# Editing a nanobody against an exonuclease

The target exonuclease sequence: MIFTNSITGVNVYDMEQGSDDWKLHRLGVVTASRAHDIIKTGKAKGSYSESRKAYMLELIAQVCTGLVPDSASFKQAEWGHENEPLAREAYEALEFVSVNQCGLIYSDESMRCAISPDGIMEDRGLEIKNPFTSQVHIATLLDGKIKPEYVTQCQYSLWVTGLDRWDFASFDWRMRGRPENRLVVIPQYRDEEVMARFDEEIPKFCAEMDEALERLGFKFGQQWERI

The starting nanobody: EVQLVESGGGLVQPGGSLRLSCAASGFLFKSFVMSWVRQAPGKGLEWVATISRSGSKTDYVDSVQGRFTISRDNAKKSLYLQMNSLRAEDTAVYYCARVILNFFTNTLRITKRGQGTLVTVSS

Structure prediction before any mutation:
């Protein structure tokens, strides 16, 4: 199921997450897991972090080469993939909703910013984490702890979609005893200061990337052309 | 807290013109698609017009196409509806609305609306 909304400019693609098509469509595109690198400040006041430049270079390389980058963490990726369907089922049961899946949502027709949600619903999105180590899940259960980068992922997803709510869900099927301890859901709501940071910093990041691409003889979008 | 405050309604003769304004606060106005909706006496809400985040794209219900113009000023956090060639059937309470995309139906859903401003078109 694929559509483009003519007023919002939102493009929705129905492709299997992790497929070759999914990987190709993400080349050079700002995504949720790295959005914190764009707004992260450096040590000097008003400066940018080294990770911002590193991320920009990664995206530039993806445009220039058309090659999908390799993942460094196989155990955690496999664990997350194996458990995601169970986590989604648990979330549906808890919230009395049907969770829809899609491959990619681009914020507009430029296709510069996208998310790959773990679920999408009429009024909210869903971010699922299946921590490889159970103490991470337990910290979320007991103290409501969410890694700051995951909070930023949810905020970026809100920024892309315009929704008011994005649920963060931690799931660990290994929890024995009470079944309700396998899943914890912590709603995330729009933080307007973070939204304003994205509105300012993401266009700057993309413009800098485009300037660098032009100096190398490339344009954004060439990564999707056949050679 | 999200607020939308409409103004500019009033009594006008058929064929006349009126400009509605909406002041937005408590949210990042420029990040949202905005709509005008109206409710005639004893009837349900009717969608009137929608404008994209940048203001570059607009859409209108057929009955107002060519007579009404939606616009926005993101710096002033304001939404506008210029209404020309007004007709008796345009009589309604007009609401400024913040909308979001329904990702299942590819349609827009109201998340917030104001208190409304009354427009009366009569001889």
């Amino acid at each position: 199921m694929i559509f483009t909304n003519s007023i919002t400019g939102v493009n929705v693609y129905d492709m299997e997450q992790g497929s070759d098509d999914w990987k190709l469509h993400r080349l050079g595109v700002v995504t949720a897991s790295r959005a914190h690198d764009i707004i992260k400040t450096g040590k000097a006041k008003g400066s940018y972090s080294e990770s911002r430049k590193a991320y920009m270079l990664e995206l530039i390389a993806q445009v220039c080469t058309g090659l999908v980058p390799d993942s460094a963490s196989f155990k955690q990726a496999e664990w997350g993939h194996e458990n995601e369907p169970l986590a989604r089922e648990a979330y549906e049961a808890l919230e009395f909703v049907s969770v829809n899946q899609c491959g990619l949502i681009y914020s507009d027709e430029s296709m510069r910013c996208a998310i790959s949600p773990d679920g999408i619903m009429e009024d909210r999105g869903l971010e699922i984490k299946n921590p490889f180590t159970s103490q991470v899940h337990i910290a979320t259960l007991l103290d409501g702890k969410i890694k700051p980068e995951y909070v930023t992922q949810c905020q970026y997803s809100l920024w892309v979609t315009g929704l008011d709510r994005w649920d963060f869900a931690s799931f660990d099927w290994r929890m024995r005893g009470r079944p309700e301890n396998r899943l914890v859901v912590i709603p995330q709501y729009r933080d307007e200061e973070v939204m304003a940071r994205f509105d300012e910093e993401i266009p700057k990041f993309c413009a800098e990337m485009d300037e660098a691409l032009e100096r190398l003889g490339f344009k954004f979008g060439q990564q999707w052309e056949r050679i | 807290e999200v607020q939308l405050v409409e103004s500019g309604g009033g009594l006008v003769q058929p064929g006349g013109s009126l400009r509605l304004s909406c002041a937005a606060s408590g949210f990042l106005f420029k990040s949202f698609v905005m709509s005008w909706v109206r409710q005639a006496p004893g009837k349900g809400l009717e969608w009137v017009a929608t404008i994209s985040r940048s203001g570059s794209k607009t859409d209108y219900v057929d009955s107002v196409q060519g007579r009404f113009t939606i616009s926005r000023d993101n710096a002033k956090k304001s939404l506008y509806l210029q209404m020309n060639s007004l007709r008796a059937e345009d009589t309604a309470v007009y609401y400024c609305a913040r909308v979001i995309l329904n990702f299942f139906t590819n349609t827009l859903r109201i998340t917030k609306r104001g208190q409304g401003t009354l427009v009366t078109v009569s001889s």

The nanobody's three binding loops share the site. CDR1 meets a target helix carrying Glu192, Met195 and Asp199. CDR2 lies against the target's Ser6–Thr8 loop, while CDR3 covers hydrophobic strand residues and reaches the target's acidic Glu122 and Asp164. Numbering is sequential along each chain, rather than following an antibody scheme.

All structures and binding effects here are computed predictions, not measurements. Each candidate is compared with the parent, the best design so far.

## Arg53Tyr

Problem: Arg53 in CDR2 hydrogen-bonds to the backbone of target Thr8 and Ser107. True or false: Arg53Tyr strengthens predicted binding.

Solution: False; predicted binding gets far weaker, and the candidate has no reliable pose. Tyrosine probably cannot reproduce arginine's flexible reach and hydrogen bonding.

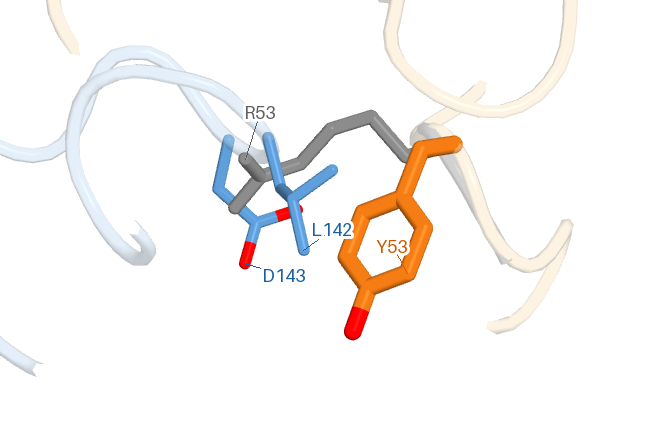
Arg53Tyr, with the old side chain in gray, the new one in orange, and target Leu142 and Asp143 in blue. The close-ups each come from a single predicted structure, whose polar contacts are dashed; some don't hold up in repeat predictions, and the text doesn't count them.

## Leu28Met

Problem: Leu28 in CDR1 rests against target Met195 and Asp199, and its backbone hydrogen-bonds to Glu192. What verdict would you give Leu28Met?

Solution: Neutral; predicted binding is about flat, so the parent stays. Methionine keeps the backbone bond and the contact with target Met195, trading Asp199 for Ala196. Either hydrophobic side chain seems adequate.

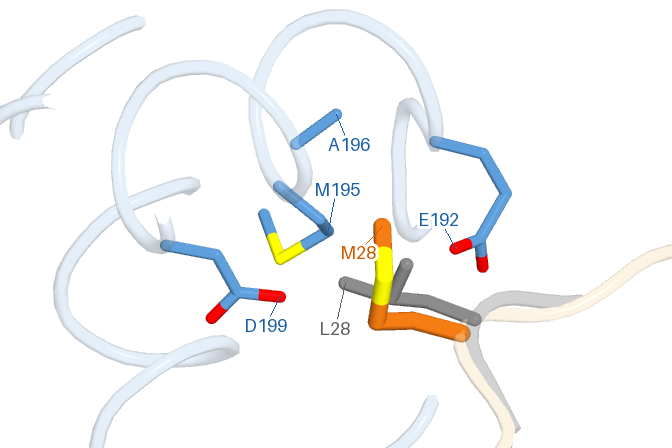
Leu28Met with target Glu192, Met195, Ala196 and Asp199.

## Ser52Thr

Problem: Ser52 in CDR2 sits against target Ile7. Does Ser52Thr do anything to binding at all?

Solution: Yes, it greatly weakens predicted binding, leaving the binder's placement uncertain. There may be no room for threonine's extra methyl group.

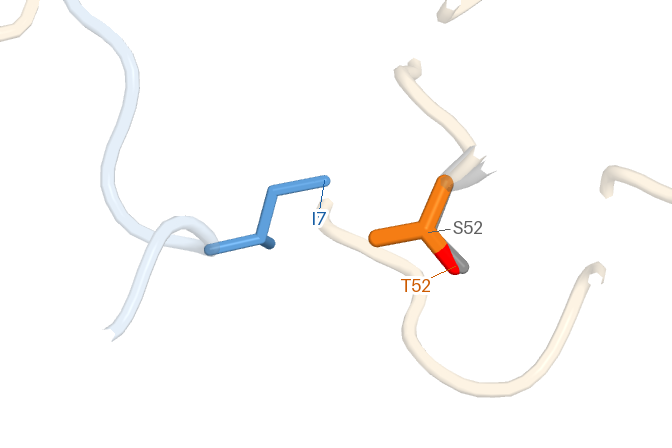
Ser52Thr with target Ile7.

## Lys57Glu

Problem: Lys57 in CDR2 hydrogen-bonds to the target's Ser6 backbone and forms a salt bridge with its Glu109. Would you expect Lys57Glu to loosen the binder's hold?

Solution: Yes, the modelled hold loosens sharply, and no dependable pose emerges. Reversing the charge likely turns attraction to target Glu109 into repulsion.

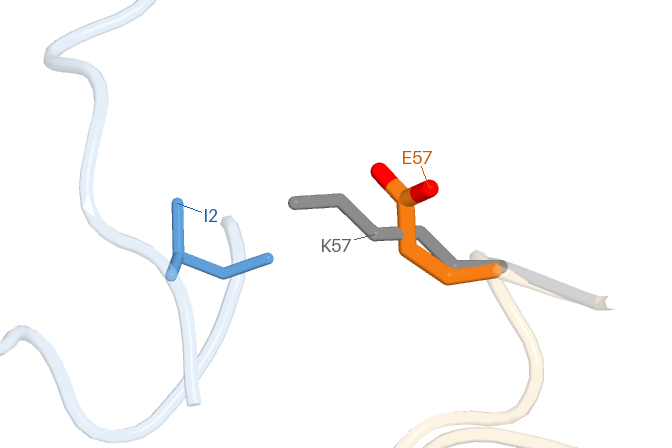
Lys57Glu with target Ile2.

## Arg53Tyr and Lys57Thr

Problem: Both original CDR2 residues bond to the target's backbone, and Lys57 also pairs with target Glu109. What would you expect from Arg53Tyr plus Lys57Thr?

Solution: Expect much weaker binding. The complex cannot be modelled with confidence. Arg53Tyr alone does similar damage, so this says little about threonine.

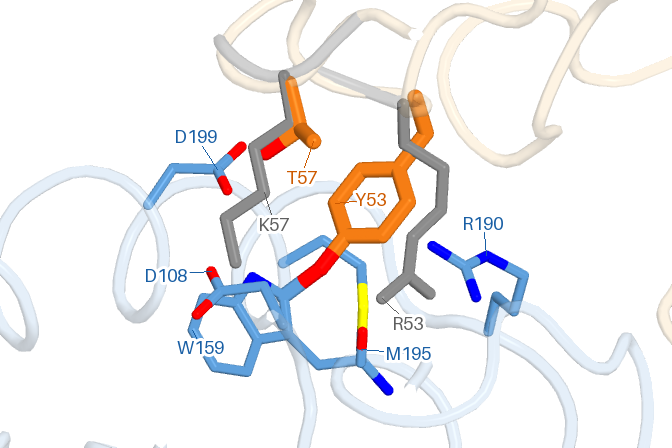
Arg53Tyr and Lys57Thr with target Asp108, Trp159, Arg190, Met195 and Asp199.

## Ser31His

Problem: Ser31 in CDR1 hydrogen-bonds to target Asp199. True or false: Ser31His strengthens predicted binding.

Solution: True, predicted binding improves greatly, and this candidate becomes the parent. Histidine hydrogen-bonds to target Arg190 and Asp199 while pressing against Met195 and Asp199. Its polar ring probably spans a gap that serine cannot. Contacts shift elsewhere too: binder Phe32 now meets target Asp164, while binder Arg53 releases target Ser107.

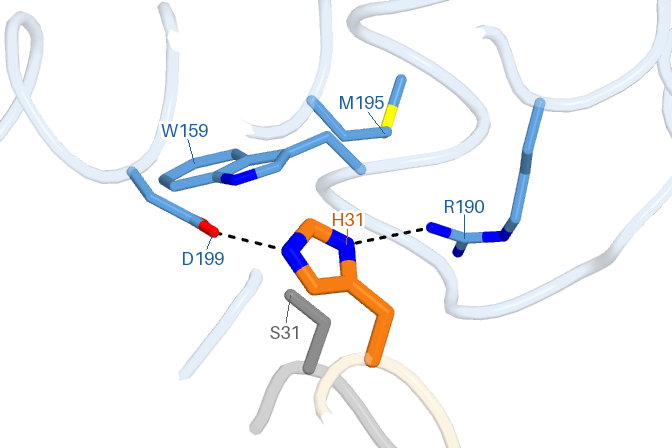
Ser31His with target Trp159, Arg190, Met195 and Asp199.

## Ser54Asp and Ile100Thr

Problem: Ser54 in CDR2 makes no lasting contact, and Ile100 in CDR3 only grazes target Glu122, Gly162 and Leu163. What verdict would you give Ser54Asp with Ile100Thr?

Solution: Favourable; predicted binding goes up, and both edits carry forward. Thr100 settles against target Leu163, Asp54 still has no steady partner, and binder Arg109 gains contact with target Asp123. Smaller, polar threonine may suit this acidic neighbourhood, but neither edit can be credited alone.

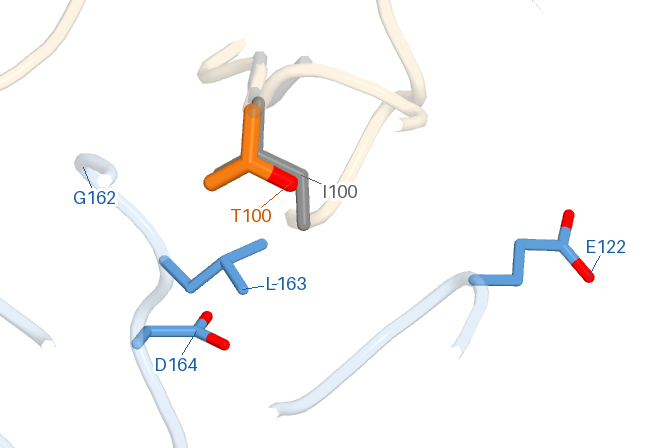
Ile100Thr with target Glu122, Gly162, Leu163 and Asp164.

## Phe104Val

Problem: Phe104 in CDR3 lies against target Asn100, Met121 and Glu122. Does Phe104Val change binding at all?

Solution: Yes, it strengthens predicted binding and joins the parent. Valine retains target Met121 and Glu122. Binder Asn102 takes over from Arg109 in packing against target Glu122, and binder Leu101 loses target Val10. A smaller side chain may let the loop settle, though the contacts do not clearly explain the gain.

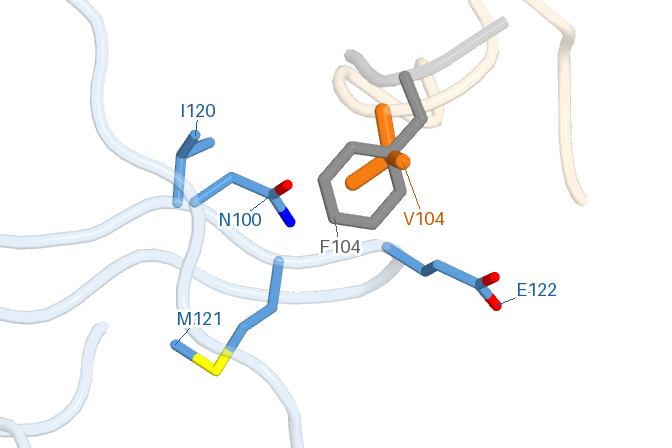
Phe104Val with target Asn100, Ile120, Met121 and Glu122.

## Leu28Arg

Problem: The parent's Leu28 now touches target Glu192 and Met195. Would you expect Leu28Arg to loosen the hold?

Solution: Yes, the predicted hold loosens. Arginine adds contacts, including a salt bridge to target Asp199, but binder Phe32 loses target Asp164. The new charge pair may not repay the cost of pulling arginine out of water.

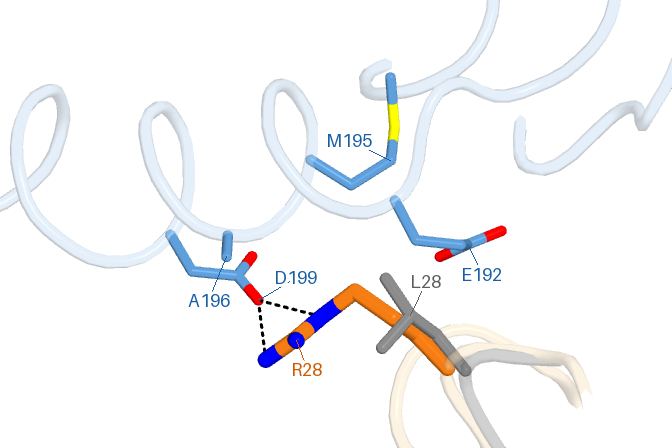
Leu28Arg with target Glu192, Met195, Ala196 and Asp199.

## Asn102Arg

Problem: Asn102 in CDR3 leans on target Glu122. What would you expect from Asn102Arg?

Solution: Expect weaker binding. Arginine forms a salt bridge with that glutamate, but binder Val104 loses target Met121 and Glu122. The lost packing plausibly outweighs the added attraction.

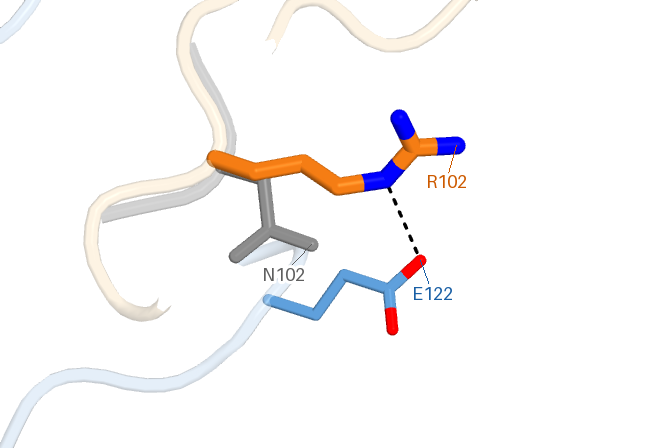
Asn102Arg with target Glu122.

## Lys30Thr and Leu108Arg

Problem: Lys30 in CDR1 forms a salt bridge with target Asp199, while Leu108 in CDR3 brushes target Thr8. True or false: Lys30Thr with Leu108Arg strengthens predicted binding.

Solution: False; predicted binding gets far weaker. Thr30 scarcely reaches target Asp199, Arg108 finds no stable partner, and binder Phe32 loses target Asp164. Binder Lys57 regains its bridge to target Glu109. Losing the Lys30 bridge is a plausible cause, but the two edits are not separated.

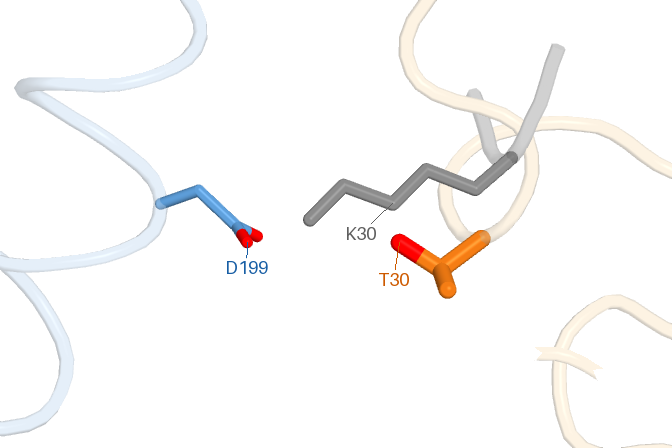
Lys30Thr with target Asp199.

## Leu28Lys

Problem: Binder Leu28 offers a hydrophobic surface to target Glu192 and Met195. What is your verdict on Leu28Lys?

Solution: Unfavourable; computed binding goes down. Lysine keeps target Glu192 but loses Met195, and binder Phe32 again leaves target Asp164. Taken with methionine and arginine, this suggests that the position prefers a hydrophobic side chain to a positive one, despite the nearby acids.

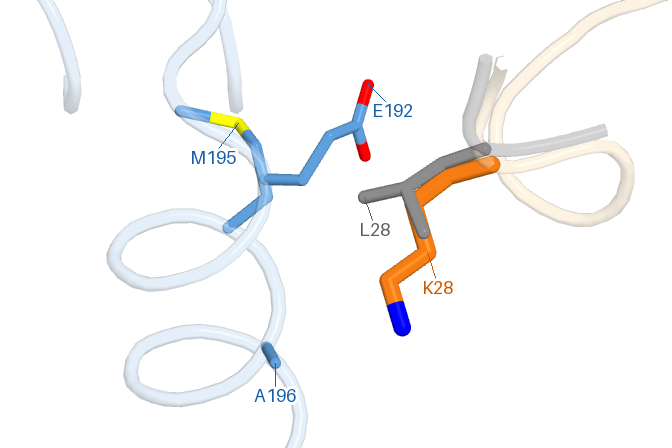
Leu28Lys with target Glu192, Met195 and Ala196.

## Lys57Leu

Problem: In this parent, Lys57 bonds to the target's Ser6 backbone without bridging to its Glu109. Does Lys57Leu do anything to binding?

Solution: Not really; it is predicted to be neutral, and the parent stays. Leucine skims target Ser6 and Ile7, while binder Leu108 gains contact with target Ile7. Lysine appears dispensable here, so glutamate's earlier penalty may reflect its negative charge.

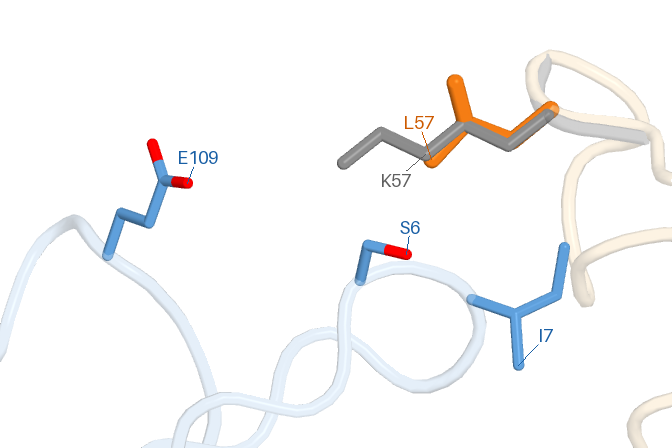
Lys57Leu with target Ser6, Ile7 and Glu109.

## Gly26Asn and Leu101Val

Problem: Gly26 in CDR1 lightly touches target Glu192, and Leu101 in CDR3 fits against target Phe3 and Asn5. Would you expect Gly26Asn with Leu101Val to loosen the hold?

Solution: Yes, the modelled hold loosens greatly. Asn26 has no persistent contact, and Val101 shifts to target Thr8. Binder Asn106 loses its hydrogen bond to target Asn5, and binder Phe32 leaves target Asp164. Valine may be too short, although replacing glycine could also strain CDR1.

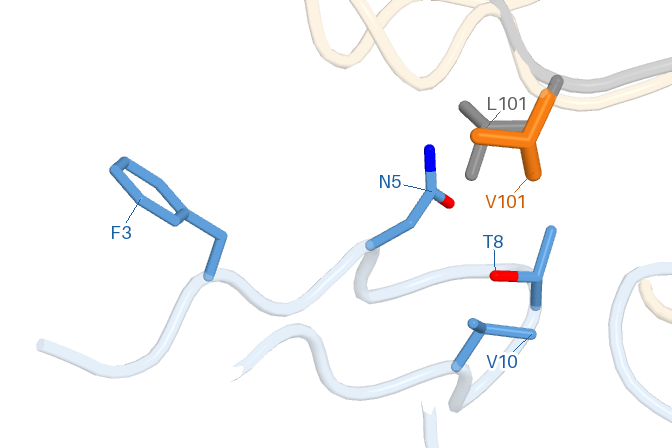
Leu101Val with target Phe3, Asn5, Thr8 and Val10.

## His31Ile

Problem: Binder His31 hydrogen-bonds to target Arg190 and Asp199 and touches Met195. What would you expect from His31Ile?

Solution: Expect far weaker binding, with no trustworthy pose. Unlike serine and histidine, isoleucine offers no side-chain hydrogen bond, probably leaving those charged target residues unsatisfied.

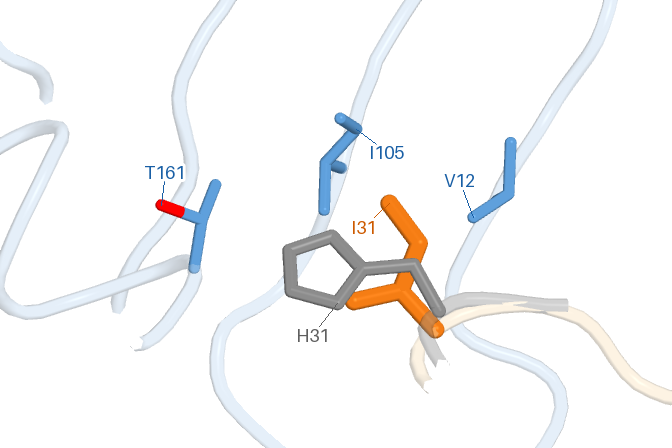
His31Ile with target Val12, Ile105 and Thr161.

## The resulting design

The best of the series carries Ser31His, Ser54Asp, Ile100Thr and Phe104Val, and is predicted to bind far better than the start.

Its sequence: EVQLVESGGGLVQPGGSLRLSCAASGFLFKHFVMSWVRQAPGKGLEWVATISRDGSKTDYVDSVQGRFTISRDNAKKSLYLQMNSLRAEDTAVYYCARVTLNFVTNTLRITKRGQGTLVTVSS

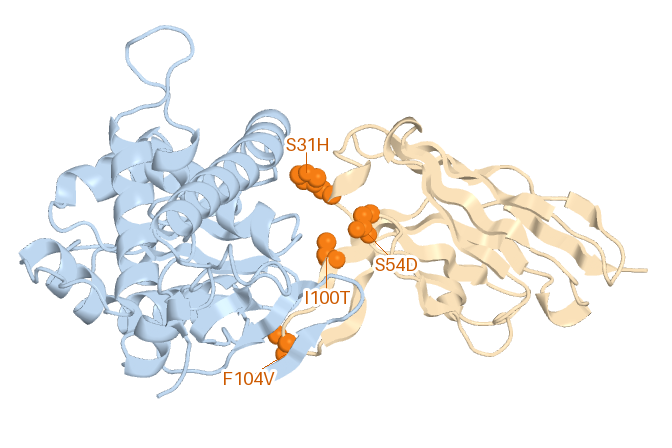
The whole complex, with the target in pale blue, the binder in pale orange and the edited side chains as orange spheres.

## What this target wants

At the target helix, the predictions favor histidine at binder position 31 and leucine or methionine at 28. Binder Lys30, paired with target Asp199, is probably worth keeping. In CDR2, they favor small Ser52 and hydrogen-bonding Arg53, while position 57 accepts lysine or leucine.

In CDR3, Phe103 covers a hydrophobic patch including target Val12, Ile105 and Ile120, and Arg98 pairs with target Asp164, though neither is varied. The predictions favor compact Val104 and, on evidence from paired edits only, Thr100 alongside CDR2's Asp54, with Leu101 retained.

They argue against positive charge at binder position 28, isoleucine at 31, threonine at 52, tyrosine at 53, glutamate at 57 and arginine at 102. Even on this acidic surface, preserving the surrounding packing appears to matter more than adding a salt bridge.